User: The target is an adenylate kinase from the Terrabacteria group, possibly a single domain of it: MQQNKMVVLITGASHTGKTLLAQKLLEKYKYSVLSIDLLKMGLIRSKNTDLTPKDDEELGFYLWKIVKEIVKTAVENKQNLIVEGCYIPFTWKQDFTEEYLKDILYQVWKNRKLL

The starting binder is this nanobody: QVQLVESGGGLVQAGGSLRLSCAVSGRISRPSAMGWFRQAPGKEREFVATIIVILDLELYADSVKGRFTISRDTAKNMVFLQMNSLKIEDTALYYCAVLDYSDGKDYTDPEDYDYWGQGTQVTVSS

Co-folded model of the target and the binder:
Amino acid sequence: MQQNKMVVLITGASHTGKTLLAQKLLEKYKYSVLSIDLLKMGLIRSKNTDLTPKDDEELGFYLWKIVKEIVKTAVENKQNLIVEGCYIPFTWKQDFTEEYLKDILYQVWKNRKLL
Amino acid sequence: QVQLVESGGGLVQAGGSLRLSCAVSGRISRPSAMGWFRQAPGKEREFVATIIVILDLELYADSVKGRFTISRDTAKNMVFLQMNSLKIEDTALYYCAVLDYSDGKDYTDPEDYDYWGQGTQVTVSS
Repeated sequence: MQQNKMVVLITGASHTGKTLLAQKLLEKYKYSVLSIDLLKMGLIRSKNTDLTPKDDEELGFYLWKIVKEIVKTAVENKQNLIVEGCYIPFTWKQDFTEEYLKDILYQVWKNRKLL
Repeated sequence: QVQLVESGGGLVQAGGSLRLSCAVSGRISRPSAMGWFRQAPGKEREFVATIIVILDLELYADSVKGRFTISRDTAKNMVFLQMNSLKIEDTALYYCAVLDYSDGKDYTDPEDYDYWGQGTQVTVSS
């Protein structure tokens, strides 16, 4: 069994949560998945923001403010969580102290042979 | 420094089995992943299998699922690939590789791995 609970950030060419890594984490360890795209649409449709799906740059700042706190909460609660999507900034580490960073794994799905 | 030495390759008939071994020596404080890649003549190096250490998780390429099993012996600092039900298409030079820091990397991308062995040839005949 996995000894530590981990939050796994997955970004890159695929936004579907269908990466080999994500599938195996679900199969073996029953990881939950937070899709940033689903969160985005939820926030827009519930009018928690006036941004639209076309406002990618602004959405990146807006969504990361929320997502980074969800990640901290999952680490604090010792939850196995995948967070996937294109709105994870490459500077993401700046928002976490070392006590969080030790339990966060960051992966970029490149899939040289896409499906 | 870090050295990876593969062994166990050879000639085998289709349907047969081979077990590849990789001895890892040198100073790797905490490898993120240890895996196997292969390259057939005229083709790009492709992912076969890897163990992600911190997650205790094995990944396999679709072409080898159910036939190949990756494992490690932490005490001996070794990694293994058990290859069963071998097919002619499995003919390739097999490489052991280590990924030291996984941050921002793809466990299935050979370009992201830091240390490589010289390879061991596996030839599957009909």

How does it sit?

Reply: Its CDR2 loop lies against the target's helical Leu20, Lys24, Leu25, Lys28 and Tyr29, and reaches Met6 and Leu105. CDR3 follows the target strand from Tyr106 to Trp109, with salt bridges to Lys93 and Lys110. Numbering is sequential along each chain. Every structure and outcome here is predicted, not measured in a lab.

User: What does alanine do in place of the binder's Ser102, whose backbone hydrogen-bonds to target Gln107?

Reply: Computed binding holds about level, so serine stays. Alanine makes the same backbone bond, suggesting that the hydroxyl contributes little.

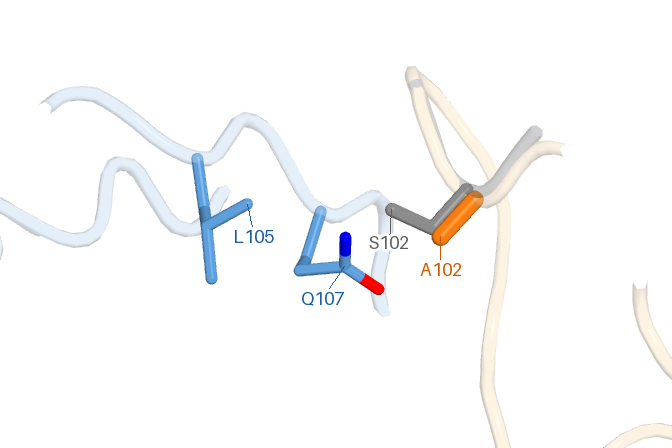
Alanine in place of Ser102 near target Leu105 and Gln107, with the old side chain gray, the new one orange and target residues blue. Throughout, dashed lines are the polar contacts of just the one model drawn; the description keeps to bonds found in a majority of the models.

User: And tyrosine in place of Leu55, which nestles against target Met6, Leu25 and Leu105?

Reply: Computed binding goes down sharply. Tyrosine gains contact with the target's Tyr29 but loses Met6, while binder Asp56 loses its bond to Tyr29 and Glu58 its salt bridge to target Lys28. The larger ring probably displaces the loop.

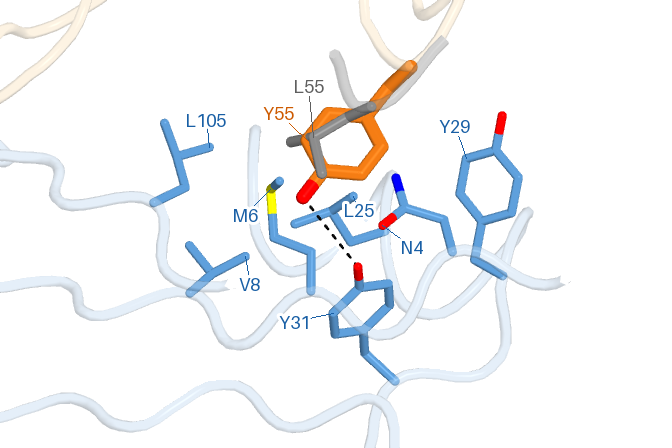
Tyrosine in place of Leu55, with target Met6, Leu25, Tyr29 and Leu105.

User: Asp112 forms the salt bridge to target Lys110. What about histidine in its place?

Reply: That sends computed binding down. Histidine finds no lasting partner, probably because it lacks the negative charge that attracts the lysine.

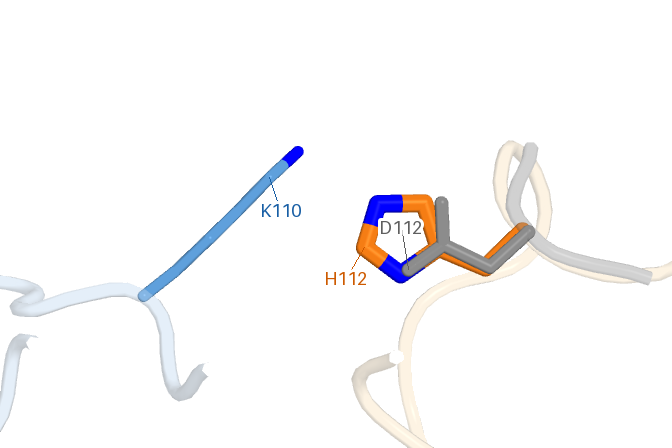
Histidine in place of Asp112, with target Lys110.

User: Suppose methionines replace both Ile54, which touches target Met6, and Gly104, which pairs backbones with target Tyr106?

Reply: Computed binding drops steeply, and the mutant cannot be placed reliably on the target. Crowding is plausible, but neither substitution can be singled out.

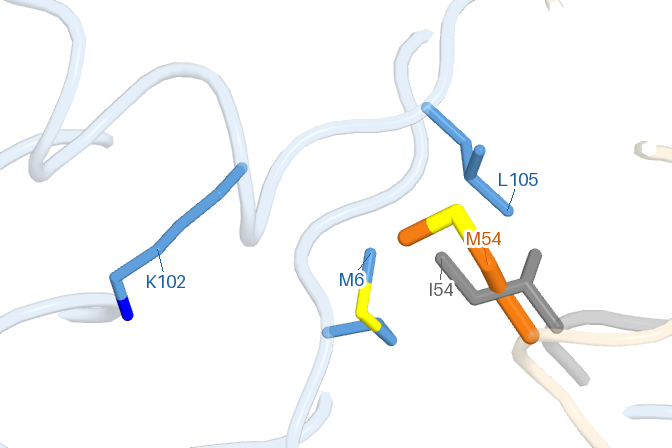
Methionine in place of Ile54, with target Met6, Lys102 and Leu105.

User: What about just serine in place of Gly104, at that same backbone pairing?

Reply: Computed binding falls a long way. Serine touches target Tyr106 but loses the backbone bond, and binder Ser102 loses its bond to target Gln107. The strands seem to pair too closely here for even a small side chain.

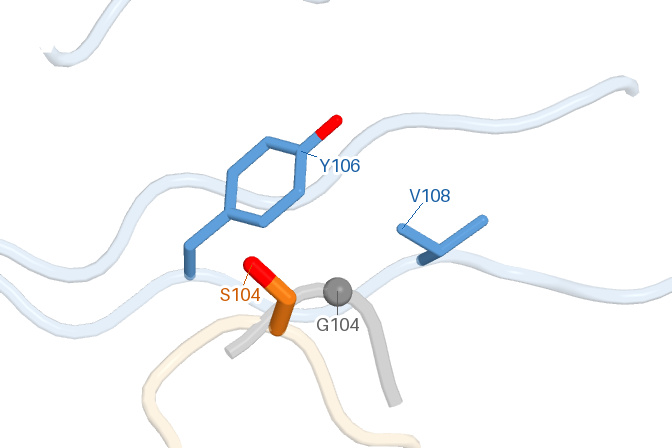
Serine in place of Gly104, with target Tyr106 and Val108.

User: Leu59 rests on target Leu20 and Lys24, while Glu111 has no regular partner. What if isoleucine and glycine take their respective places?

Reply: The pair takes computed binding far down. Isoleucine keeps Lys24 but misses Leu20, and binder Ile54 leaves target Met6. Isoleucine's different branching may fit poorly, or glycine, which makes no contact, may loosen CDR3.

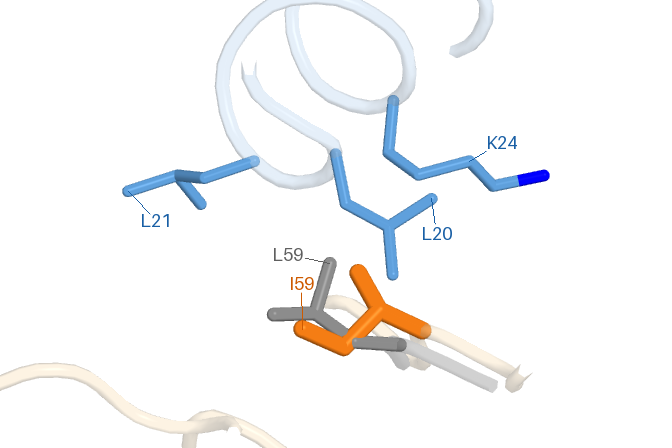
Isoleucine in place of Leu59, with target Leu20, Leu21 and Lys24.

User: How about tryptophan in place of Leu57, which lies among target Lys24, Leu25 and Lys28?

Reply: Computed binding goes down heavily, and no dependable arrangement of the complex emerges. The ring may be too bulky for this spot on the helix.

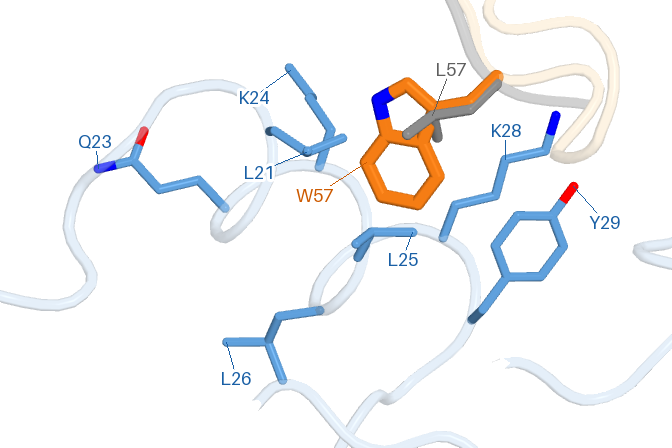
Tryptophan in place of Leu57, laid onto the earlier design's pose, with target Lys24, Leu25, Lys28 and Tyr29.

User: Pro31, in CDR1, has no consistent contact with the target. What does arginine do in its place?

Reply: Computed binding goes up, making this mutant the best design so far. Arginine hydrogen-bonds to the backbone of target Leu101, Lys102 and Ile104. Its long, positive side chain likely suits the carbonyl oxygens exposed where a helix ends.

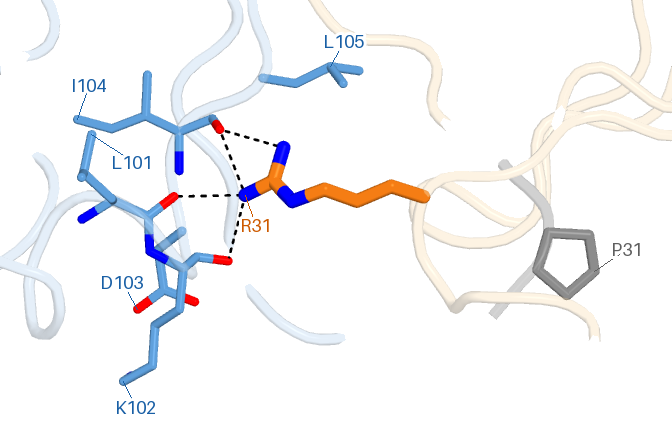
Arginine in place of Pro31, with the old binder laid onto the new pose, near target Leu101, Lys102 and Ile104.

User: With Arg31 kept, Ile54 touches target Met6 and Leu105. What about valine in its place?

Reply: Down goes computed binding. Valine keeps both contacts and adds a backbone bond to target Asn4, but binder Leu59 loses target Leu20. A shorter side chain may let the loop shift.

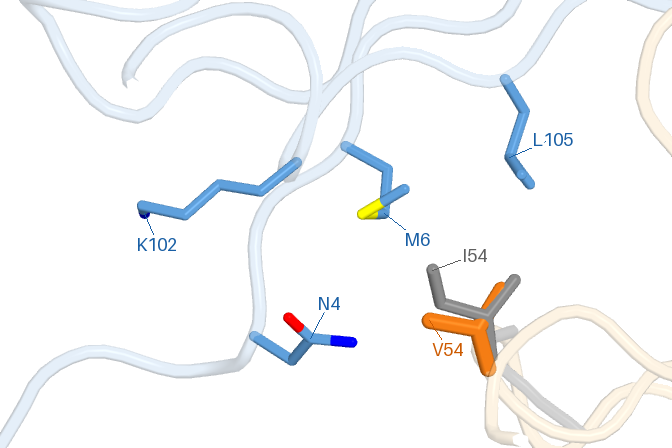
Valine in place of Ile54, with target Asn4, Met6 and Leu105.

User: Asp103 binds target Lys93 and the Tyr106 backbone, and Lys105 grazes target Tyr106 through Val108. What about asparagine in place of Asp103 and glutamine in place of Lys105?

Reply: Computed binding declines. Both new residues only brush the target, and binder Asp106 loses target Trp109 and its bond to Lys110. Removing the charge that pairs with Lys93 is a likely cause, though glutamine may contribute.

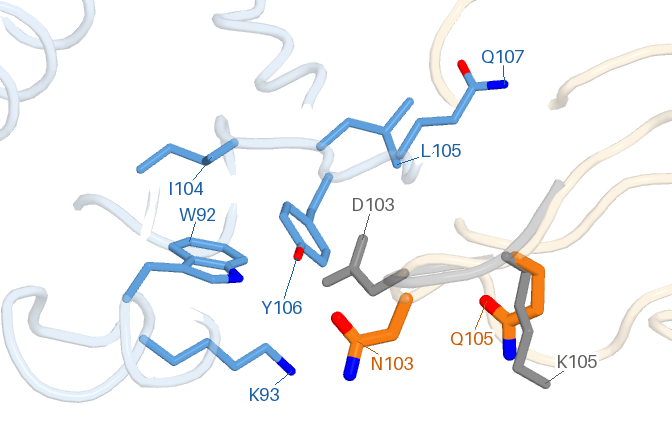
Asparagine in place of Asp103 and glutamine in place of Lys105, with target Trp92, Lys93, Tyr106 and Gln107.

User: And phenylalanine in place of Leu55, against target Met6, Leu25 and Leu105?

Reply: This mutant's computed binding goes down. The ring keeps those contacts and adds target Val8 and Tyr29, yet binder Asp56 and Glu58 lose the same bonds as with tyrosine. Aromatic bulk here apparently costs the neighbors their grip.

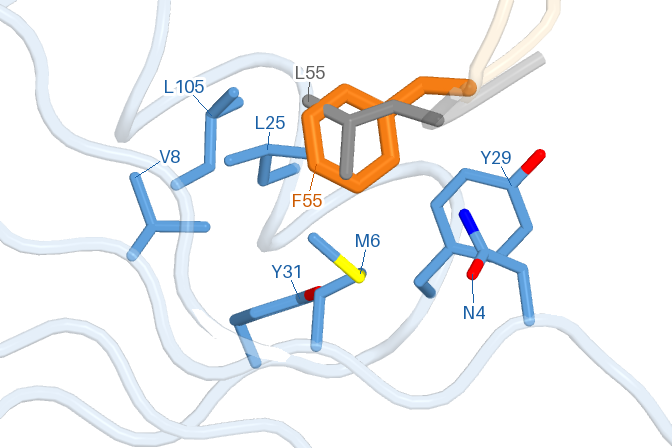
Phenylalanine in place of Leu55, with target Met6, Val8, Leu25, Tyr29 and Leu105.

User: What about asparagine in place of Arg31, with its bonds to the target backbone, plus tyrosine in place of Asp106, which touches target Trp109 and bonds to Lys110's backbone?

Reply: Computed binding sinks a long way. Asparagine merely skims target Leu105, probably too short to replace arginine. Tyrosine lies against target Trp109, Lys110 and Arg112 but lacks the hydrogen bond. Either loss could be responsible.

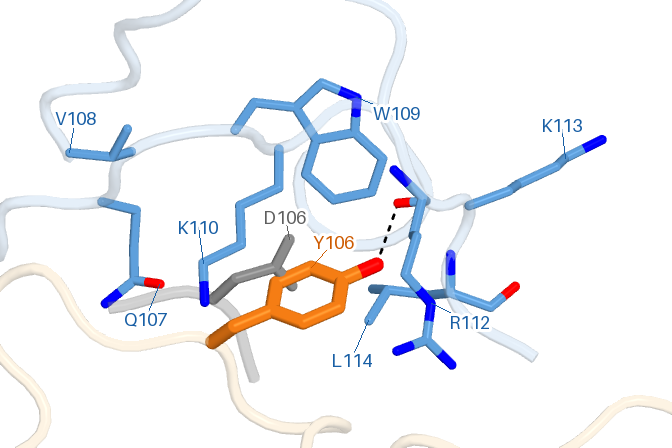
Tyrosine in place of Asp106, with target Trp109, Lys110 and Arg112.

User: Met34 makes no stable target contact, and Tyr107 touches target Leu21 and Gln107. What about leucine in place of Met34 and phenylalanine in place of Tyr107?

Reply: Together they send computed binding up, and both carry forward in the best design so far. Phenylalanine keeps those contacts and adds target Leu105, so a ring without the hydroxyl may suit this greasy patch. Leucine stays off the interface but could help indirectly.

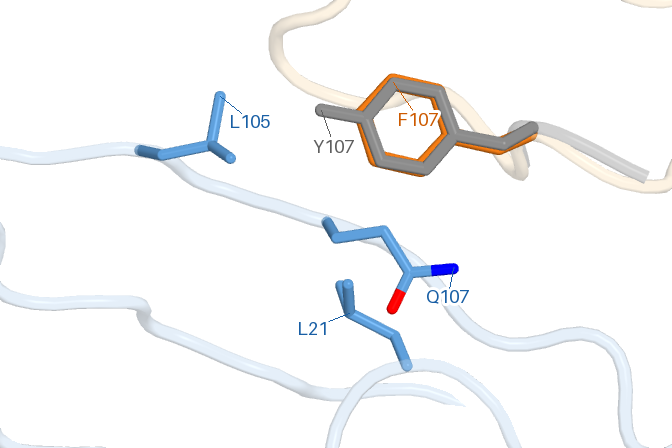
Phenylalanine in place of Tyr107, with target Leu21, Leu105 and Gln107.

User: Now asparagines replace Asp56 and Leu59, glutamate replaces Asp103, and leucine replaces Asp112. The old residues respectively meet target Lys28 and Tyr29, Leu20 and Lys24, Lys93 and Tyr106, and Lys110. What happens?

Reply: Computed binding goes down steeply, leaving the binder's position uncertain. Giving up a hydrophobic side chain at 59 and a charge at 112 could both hurt, but the effects cannot be separated.

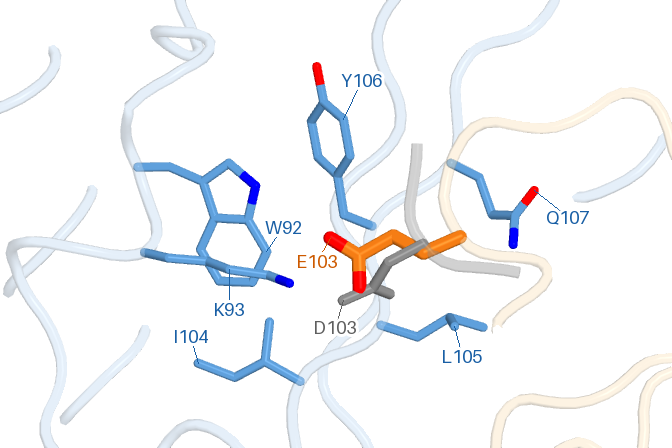
Glutamate in place of Asp103, with target Trp92, Lys93 and Tyr106.

User: What about tryptophan in place of Ile54, beside target Met6?

Reply: There is a large fall in computed binding. Tryptophan touches target Met6 and Leu105, but binder Leu55 loses Leu25 and Leu105, despite new contacts elsewhere. Given valine's result, position 54 seems to need a closely matched size.

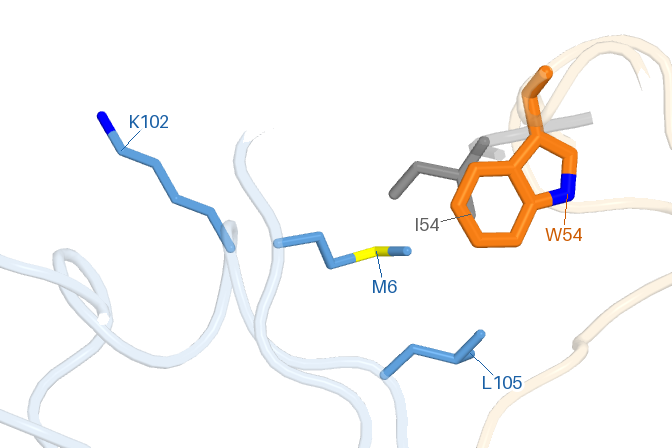
Tryptophan in place of Ile54, with target Met6, Lys102 and Leu105.

User: And glutamate in place of Leu57, which now touches target Lys24, Leu25, Lys28 and Tyr29?

Reply: Computed binding ends up far lower. Glutamate forms salt bridges with both lysines and a hydrogen bond to Tyr29, but it and binder Leu55 both lose target Leu25. Exposed charge pairs probably cannot repay the lost hydrophobic fit.

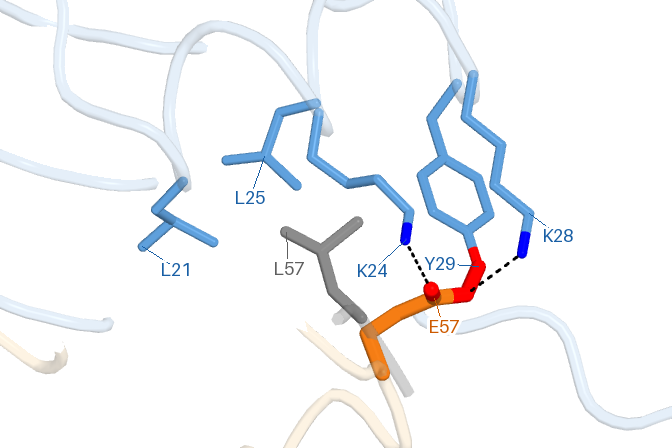
Glutamate in place of Leu57, with target Lys24, Leu25, Lys28 and Tyr29.

User: Consider asparagine in place of Asp56, lysine for Asp100, glutamate for Tyr101 and aspartate for Ser102. Asp56's backbone bonds to target Lys28 and Tyr29, Asp100 has no partner, Tyr101 brushes target Lys93, and Ser102 brushes target Leu105 and Tyr106.

Reply: Computed binding rises, and all four join the best design so far. Asn56 keeps the backbone bonds, Asp102 settles against target Leu105, and Lys100 and Glu101 make no lasting contact. Binder Arg31 and Asp103 lose their bonds to target Leu101 and Tyr106, respectively. These contacts don't explain the gain, and no single substitution can take the credit.

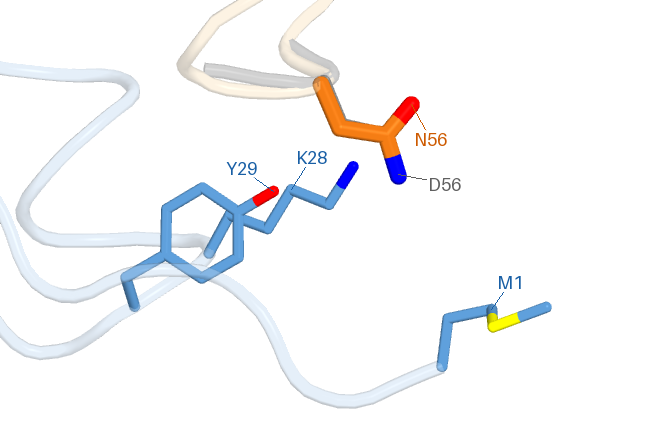
Asparagine in place of Asp56, with target Met1, Lys28 and Tyr29.

User: What about proline in place of Arg31, which now bonds to the backbone of target Lys102 and Ile104?

Reply: Computed binding goes down sharply. Proline cannot donate those bonds and finds no partner, while binder Leu55 loses target Met6 and Leu25. Arginine thus appears to help anchor the whole interface.

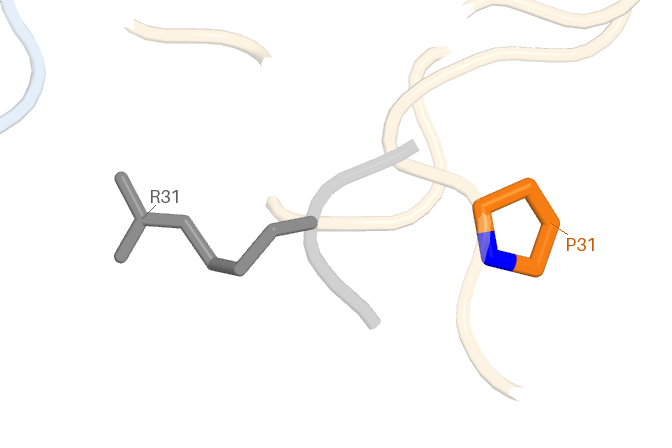
Proline in place of Arg31, with the old binder laid onto the new pose and no target residue near enough to draw.

User: Which design is best overall?

Reply: The one carrying Arg31, Leu34, Asn56, Lys100, Glu101, Asp102 and Phe107. Its computed binding is far above the start's, and its interface is predicted with confidence.

Its sequence is: QVQLVESGGGLVQAGGSLRLSCAVSGRISRRSALGWFRQAPGKEREFVATIIVILNLELYADSVKGRFTISRDTAKNMVFLQMNSLKIEDTALYYCAVLKEDDGKDFTDPEDYDYWGQGTQVTVSS

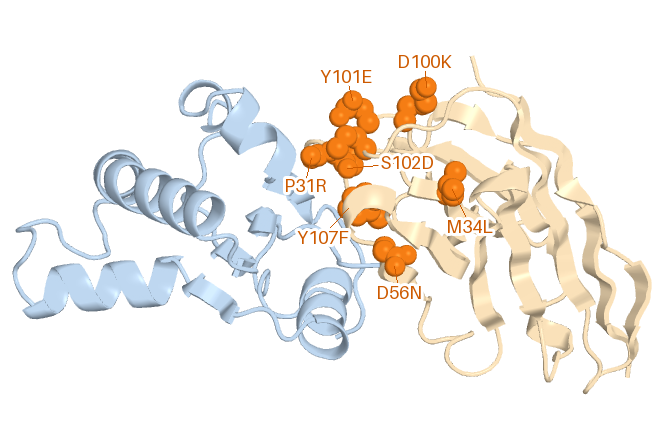
The final complex, with the target pale blue, the binder pale orange and side chains that differ from the start as orange spheres.

User: What does this target want from a binder?

Reply: The predictions favor medium-sized aliphatic side chains in CDR2: Ile54, Leu55, Leu57 and probably Leu59, covering target Met6, Leu20, Leu25 and Leu105. They favor arginine at 31 to reach the target backbone at Lys102 and Ile104, and glycine at 104 for pairing with the target's strand. Aspartate at 112 and probably at 103 suits target Lys110 and Lys93. Asp106 and Phe107 also belong to the favored interface, though neither is tested alone.

They disfavor aromatic rings at 54, 55 and 57, a shorter side chain at 54, a negative charge at 57, a side chain at 104, and giving up Arg31. Extra contacts at one position are a poor bargain when they cost the neighbors theirs.